Nanobody substitutions against a bacterial nucleotidyltransferase domain-containing protein

The target is a bacterial nucleotidyltransferase domain-containing protein: MISDDIREELINGLREILSEKLDSIILYGSFARGDATSESDVDIALIINTSLNDDMRNAFLHWNALMDLKYEKVFSIVDIEREQIDKWGSVLPFYKNVKNEGIVLWKAA

The starting nanobody, numbered sequentially rather than by an antibody scheme: QLQLVESGGGLVQAGGSLRLSCTASGSSNMMGWFRQGPGKEREFVAWILVLSGNDYYVDSVKGRFTISRDNAKNTLYLQMNSLKSEDTAVYYCAAFRTTLDDSKAYWGKGTRVTVSS

Predicted starting complex, target first:
């Protein structure tokens, strides 16, 4: 389980950087299953409404690297367009894992 | 268009302090400072997230520089203490703004900081 402080900072940063493009933030993988070790990555899927342009992707990647450095953790964050997970979520193995294991940390209204 | 106007640069002795300001013409999601020293590429100095206030620094300035924001004045600050000659650079205010339709980085024209020994 990740600490409440790290979780809050992660959610706040993603929301502030991605703003209206962000649909939801989903924790998956070992932290969602409850079998994470001290060596485990923190696996995050972002459901986004539209693809990220270069400026937004650069800002996001830079912030992601700073989070990794600050907490000495790997925050493995991938973005998935909402249409793609809606369309392929029961078919493609990665999307199935996100849907089956995922814990929604934040969802847009 | 978001406009960014920096001020507060100047000549300062090593060990001294300066405070840079950047006034923004509108809202943004994240603001920060970058710098470009003589003959060098532009490098990251600090970011602040506008709503939460979480801040991030390049290692070489950690503990010496503080980024902050006055939300009411829409103004970003960089307090630079214990200045070194290596801090000599043009300092650029940067802002990242996103809307449903687009996202874009904005840059000021820069303010020059010279640290003399």
């Amino acid at each position: 389980m990740i600490s409440d402080d790290i979780r809050e900072e992660l959610i706040n940063g993603l929301r502030e950087i991605l703003s209206e493009k962000l649909d939801s933030i989903i924790l998956y993988g070992s932290f969602a299953r409850g079998d994470a070790t001290s060596e485990s990555d923190v696996d995050i899927a972002l459901i986004i409404n539209t693809s990220l342009n270069d400026d937004m992707r650069n800002a996001f990647l830079h912030w992601n690297a700073l989070m990794d450095l600050k907490y000495e953790k790997v925050f493995s964050i991938v973005d998935i367009e909402r249409e793609q997970i809606d369309k392929w979520g029961s078919v493609l193995p990665f999307y199935k894992n996100v849907k089956n294991e995922g814990i929604v940390l934040w969802k847009a209204a | 268009q978001l406009q960014l106007v920096e001020s507060g640069g100047g000549l300062v002795q090593a060990g001294g302090s300066l405070r840079l300001s950047c006034t923004a013409s509108g809202s943004s999601n994240m603001m920060g400072w970058f710098r470009q020293g003589p003959g060098k590429e532009r490098e990251f100095v600090a970011w602040i997230l506008v709503l939460s206030g979480n801040d991030y620094y390049v290692d070489s300035v950690k503990g010496r520089f503080t980024i902050s924001r006055d939300n009411a004045k829409n103004t970003l600050y960089l307090q630079m203490n214990s200045l070194k000659s290596e801090d000599t650079a043009v300092y650029y205010c940067a802002a990242f703004r996103t809307t449903l339709d687009d996202s874009k980085a904005y840059w000021g024209k820069g303010t020059r900081v010279t640290v003399s020994s």

All structures and outcomes here are computed predictions, with no laboratory measurement behind them.

Round 1 makes three substitutions in the starting binder, one in each CDR loop: M to F at position 30, N to S at 54 and T to V at 98. The predicted effect is positive. F30 keeps the methionine's contact with target I17 and also reaches A59, while S54 only grazes target E9, where N54 rested. V98 swaps a hydroxyl for a methyl, stays against target S19 and M56, and adds K21. Binder W47 trades its hydrogen bond to target H62 for packing on A59 and W63. Extra nonpolar contact may explain the gain, but no single substitution can be credited. This variant becomes the baseline.

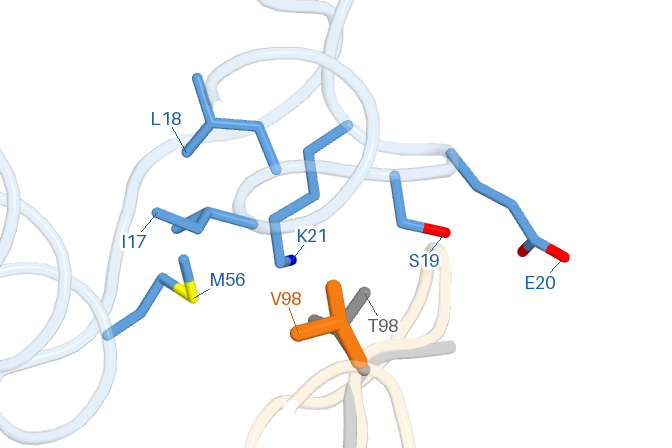
T to V at binder position 98 near target S19, K21 and M56, with the old side chain gray, the new one orange and target residues blue. In every panel, a dashed line is a polar contact in that particular model; a bond that most other predictions lack is treated as absent in the text.

Round 2 changes L to N at position 49, F to L at 96 and A to G at 105, which is predicted to impair binding severely. In the baseline, L49 of CDR2 lies against target E16 and I17, while in CDR3 F96 meets target A59 and A105 brushes target D55. The variant has no reliable bound arrangement, so its contacts are unknown. A polar amide at 49 and a smaller side chain at 96 plausibly cover the target's nonpolar surface less well. The baseline stays.

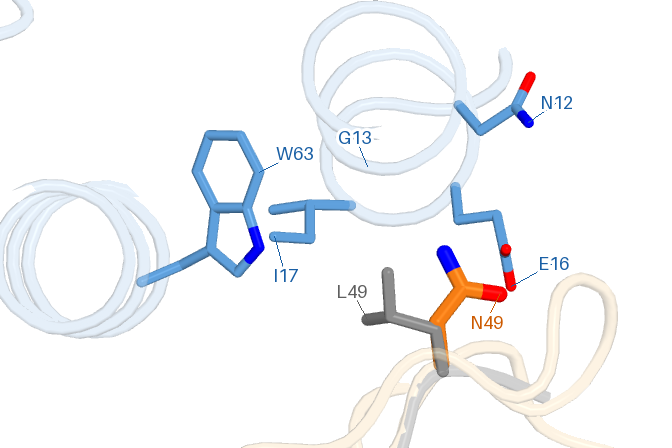
L to N at position 49, overlaid on the baseline pose near target E16, I17 and W63.

Round 3 tries F to Y at position 30, F to Y at 96 and S to G at 103. These are expected to reduce affinity sharply. The two phenylalanines contact target A59, with F30 also on I17, and S103 hydrogen-bonds to target N53 and leans on M56. Tyrosines would bring hydroxyls to a nonpolar patch, and glycine cannot make the serine's side-chain bond. Either could matter, but the variant cannot be placed with confidence, and it is dropped.

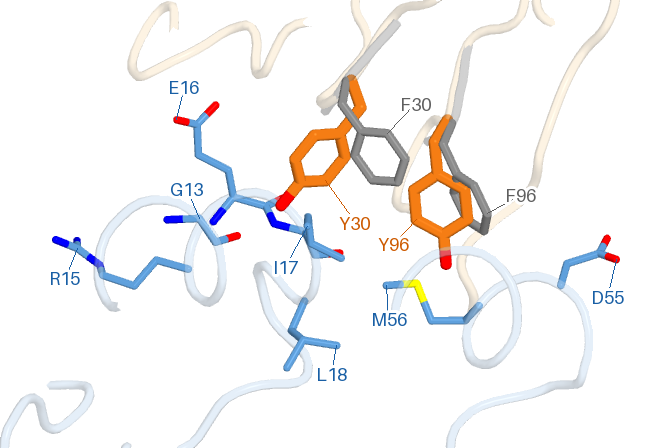
F to Y at positions 30 and 96, overlaid on the baseline pose near target I17, D55 and M56.

Round 4 tests F to Y at position 96 alone, and the predicted effect is strongly negative. F96 rests on target A59, whereas Y96 yields no dependable complex. One added hydroxyl is therefore enough to upset this baseline, perhaps because it finds neither room nor a hydrogen-bond partner among these neighbors. F96 stays.

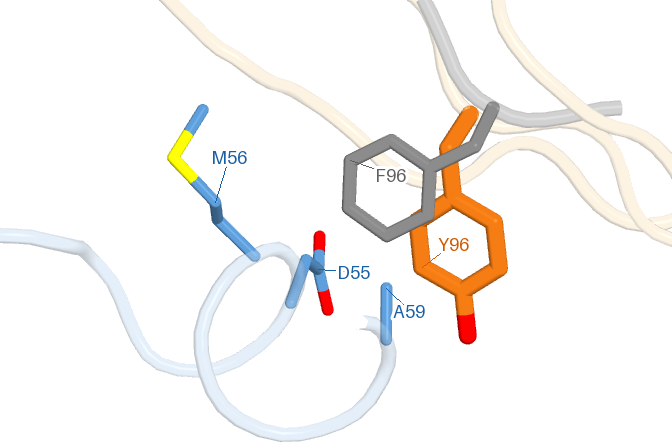
F to Y at position 96, with target D55, M56 and A59.

Round 5 combines W to Y at position 47, L to R at 51 and L to H at 100. The set is predicted to impair binding greatly and is not kept. W47, just before CDR2, spreads across target helix residues A59, H62, W63 and L66. L51 lies against target E16 and L100 against target E20, each also bonding through its backbone. The new contacts cannot be assigned, but a smaller ring and two polar replacements for leucine could loosen all three sites.

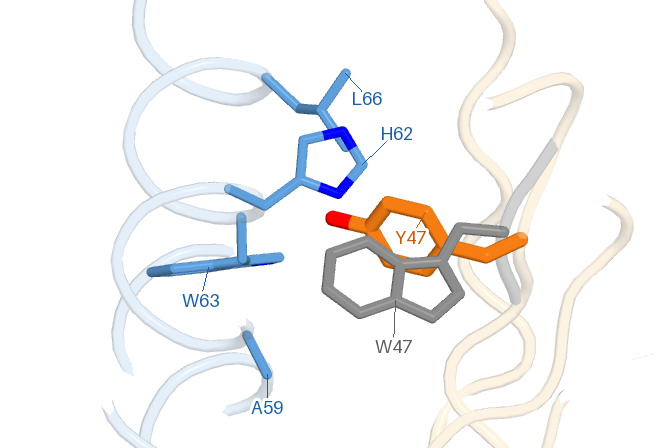
W to Y at position 47, overlaid on the baseline pose beside target A59, H62, W63 and L66.

In round 6, F to Y at position 30, V to T at 98 and D to T at 101 have a large negative predicted effect. Baseline F30 contacts target I17 and A59, V98 contacts target S19, K21 and M56, and D101 has no lasting partner on the target. No trustworthy placement emerges for the variant. Since the starting design accommodates T98, suspicion falls on the Y30 hydroxyl or on a change in CDR3 shape, though neither is isolated. The baseline holds.

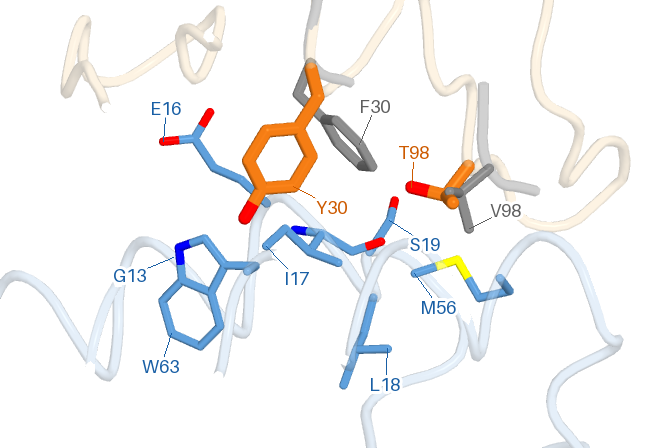
V to T at position 98 and F to Y at 30, overlaid on the baseline pose near target I17, S19 and M56.

Round 7 introduces F to Y at position 30, F to Y at 96 and L to Y at 100. This is expected to reduce affinity steeply and is set aside. L100 normally sits against target loop residue E20 and makes backbone hydrogen bonds to E20 and K21, while the tyrosines' contacts are uncertain. Y96 alone is enough for such a loss on this baseline, so little can be learned about position 100.

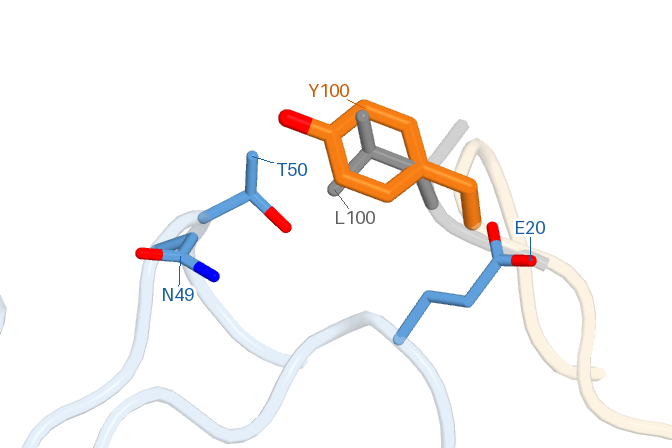
L to Y at position 100, with target E20, N49 and T50.

Round 8 changes S to V at position 52, S to A at 54 and F to Y at 96. The predicted effect is strongly negative. S52 hydrogen-bonds to target E16 through both backbone and side chain, and S54 only skims target E9. Valine has no hydroxyl to offer the carboxylate, but with Y96 present and no credible complex to inspect, that cost cannot be separated out. None of the three is kept.

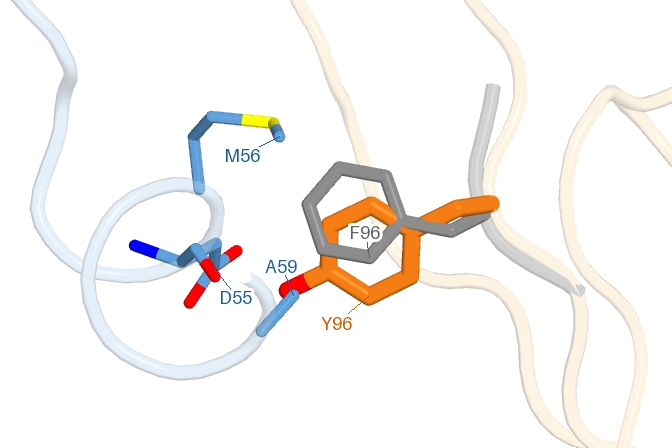
F to Y at position 96, overlaid on the baseline pose near target D55, M56 and A59.

Round 9, F to P at position 96, is predicted to impair binding heavily. The ring that lay on target A59 is gone, and the binder no longer settles in a clear position. Proline also restricts the backbone and lacks an amide hydrogen, which may distort the start of CDR3. The baseline is unchanged.

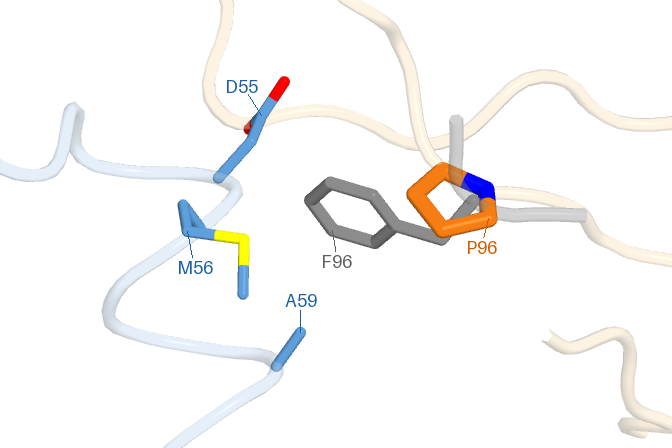
F to P at position 96, overlaid on the baseline pose near target D55, M56 and A59.

Round 10 changes A to Y at position 105 and is expected to enhance affinity. The alanine, near the end of CDR3, hardly reaches target D55, whereas the tyrosine lies against target A59. Binder Y56 gains packing on target E9, although L49 loses target I17, and V98 and L100 lose target K21. The large ring probably covers helix surface that a methyl leaves open. Y105 joins the baseline.

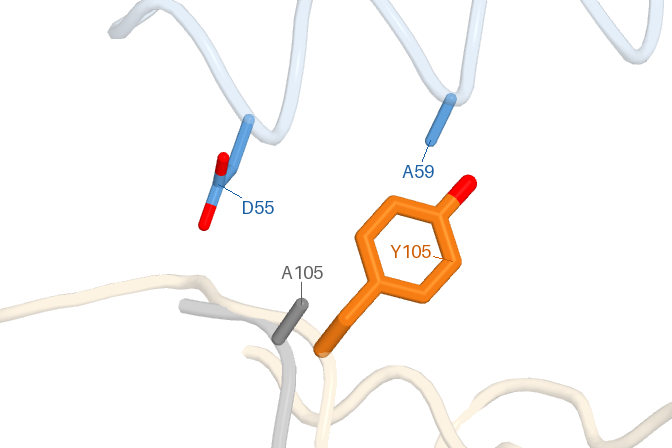
A to Y at position 105, with target D55 and A59.

Round 11 makes N to H at position 29, F to Y at 96 and S to T at 103, with a strongly negative predicted effect. In the baseline, N29 of CDR1 hydrogen-bonds to the backbone of target E16, F96 now contacts target D55, M56 and A59, and S103 bonds to target N53. The variant's geometry is unresolved. Y96 may still fit poorly, and bulkier side chains at 29 and 103 could disturb their hydrogen bonds. The set is discarded.

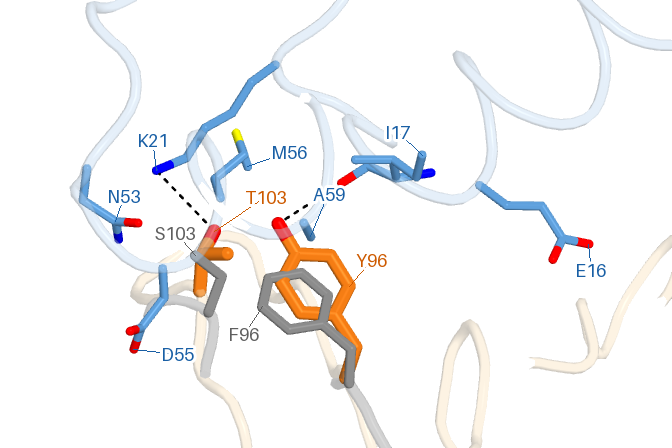
F to Y at position 96 and S to T at 103, with target I17, N53, D55, M56 and A59.

Round 12 alters CDR3 by T to R at position 99, K to Q at 104 and Y to R at 105. Together they are expected to reduce affinity greatly. T99 and K104 make only glancing contact with target E20 and D55 respectively, while Y105 covers target A59. Arginines might seem suited to these acidic neighbors, yet no convincing complex results. Losing the ring at 105 may contribute, but alanine was tolerated there, so the old contacts do not fully explain the loss. The baseline stands.

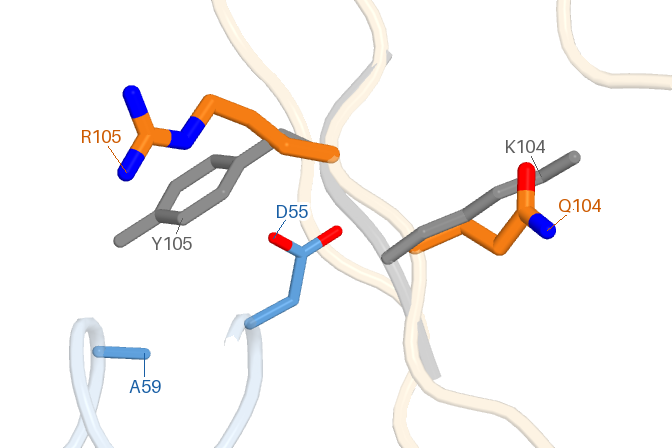
Y to R at position 105 and K to Q at 104, overlaid on the baseline pose near target D55 and A59.

Round 13 makes F to M at position 30, S to N at 54 and K to R at 104. The combination is predicted to improve binding substantially. M30 and N54 restore the starting residues: M30 keeps target I17 but gives up A59, and N54 contacts target E9, as S54 does in the baseline. R104 presses against target D55, which the lysine scarcely reached. Binder F96 gains target I17, the Y105 backbone bonds to target D55, and W47 recovers its hydrogen bond to target H62 while leaving A59, W63 and L66. Flexible methionine may give F96 more room, and arginine's broad positive group suits an aspartate, but their shares are unknown. All three enter the baseline.

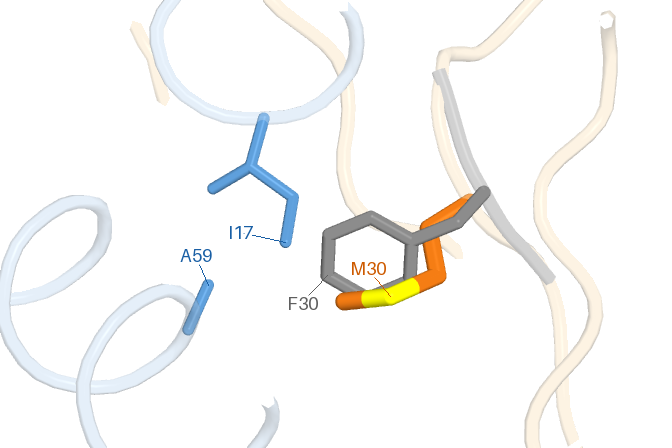
F to M at position 30, with target I17 and A59.

In round 14, D to G at binder position 55 has a large negative predicted effect. This aspartate, at the end of CDR2, makes a backbone hydrogen bond to target K70. Glycine keeps no stable contact, and binder S52 also loses its packing against target N12. Because the lost bond comes from the backbone, the likely cause is added flexibility in the segment. Binder D55 stays.

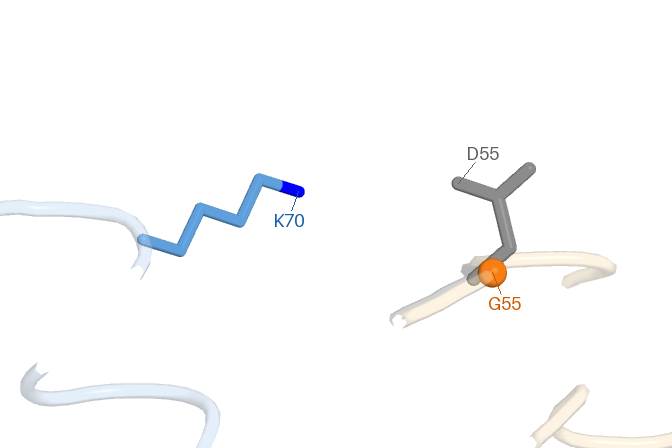
D to G at binder position 55, with target K70.

Round 15 tries W to L at position 47, L to Q at 49 and F to D at 96, and is predicted to impair binding severely. W47 bonds to target H62, L49 rests on target E16, and F96 sits among target I17, D55, M56 and A59. No firm placement is found for the variant. Leucine cannot supply the indole's hydrogen bond, and aspartate would put a negative charge in a largely nonpolar site beside target D55, so both are plausible causes. The baseline is retained.

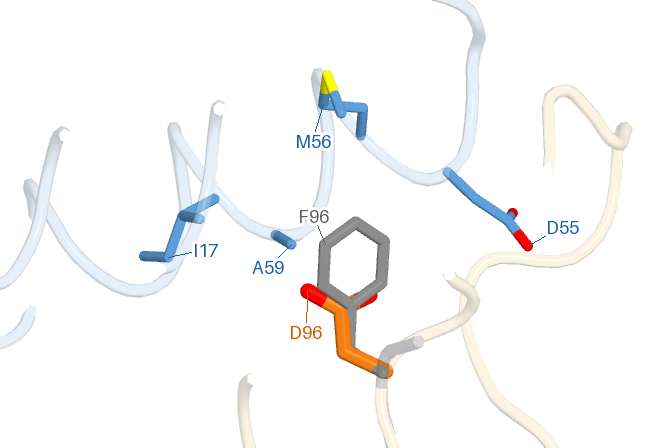
F to D at position 96, overlaid on the baseline pose among target I17, D55, M56 and A59.

Round 16 applies F to Y at position 96 to the current baseline. The predicted effect is roughly neutral. Y96 keeps target I17, M56 and A59, loses target D55, and hydrogen-bonds to the I17 backbone. Binder D102 gains a bond to target N53, while M30 loses target I17. Unlike in round 4, the tyrosine is accommodated, possibly because M30 can yield where F30 could not, although positions 54, 104 and 105 also differ. With no clear gain, F96 stays.

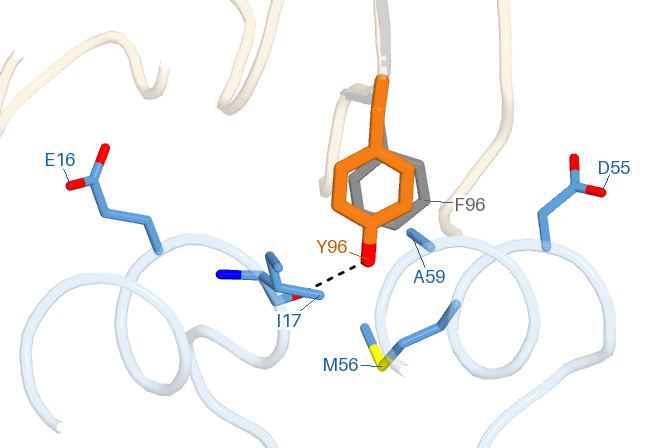
F to Y at position 96, with target E16, I17, D55, M56 and A59.

The best design of the series comes from round 13 and is predicted to bind much better than the start. Its net substitutions are T to V at position 98, K to R at 104 and A to Y at 105: QLQLVESGGGLVQAGGSLRLSCTASGSSNMMGWFRQGPGKEREFVAWILVLSGNDYYVDSVKGRFTISRDNAKNTLYLQMNSLKSEDTAVYYCAAFRVTLDDSRYYWGKGTRVTVSS

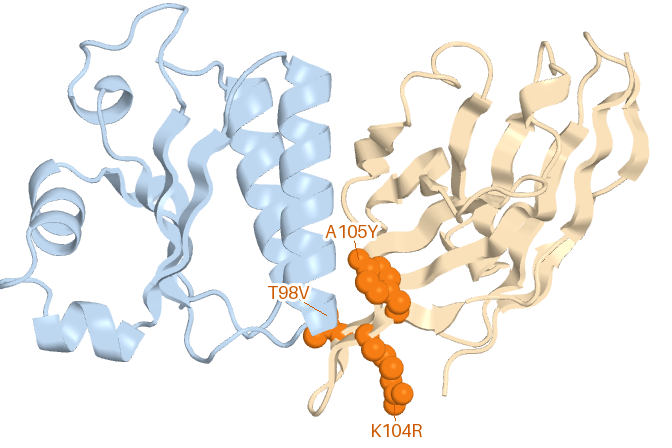
The whole final complex, with the target pale blue, the binder pale orange and the side chains that differ from the start as orange spheres.

The predictions favor a binder that covers the target's nonpolar I17, M56 and A59 and surrounds them with hydrogen bonds. In the best design, binder M30, F96, V98 and Y105 provide that cover, and tyrosine at 105 is the only gain shown by a lone substitution. Binder N29, the backbone of 50 to 52 and the S52 hydroxyl bond to target E16. The binder's aromatic F44, W47 and Y56 line the target helix from H62 to K70, while S103 bonds to target N53 and the positive R104 meets target D55.

The predictions disfavor proline at binder position 96 and glycine at binder position 55. Tyrosine at 96 depends on its surroundings and is neutral at best. Smaller or charged residues at 96, tyrosine at 30, polar residues at 49 and replacements for W47 also look best avoided, though that evidence comes only from combined substitutions.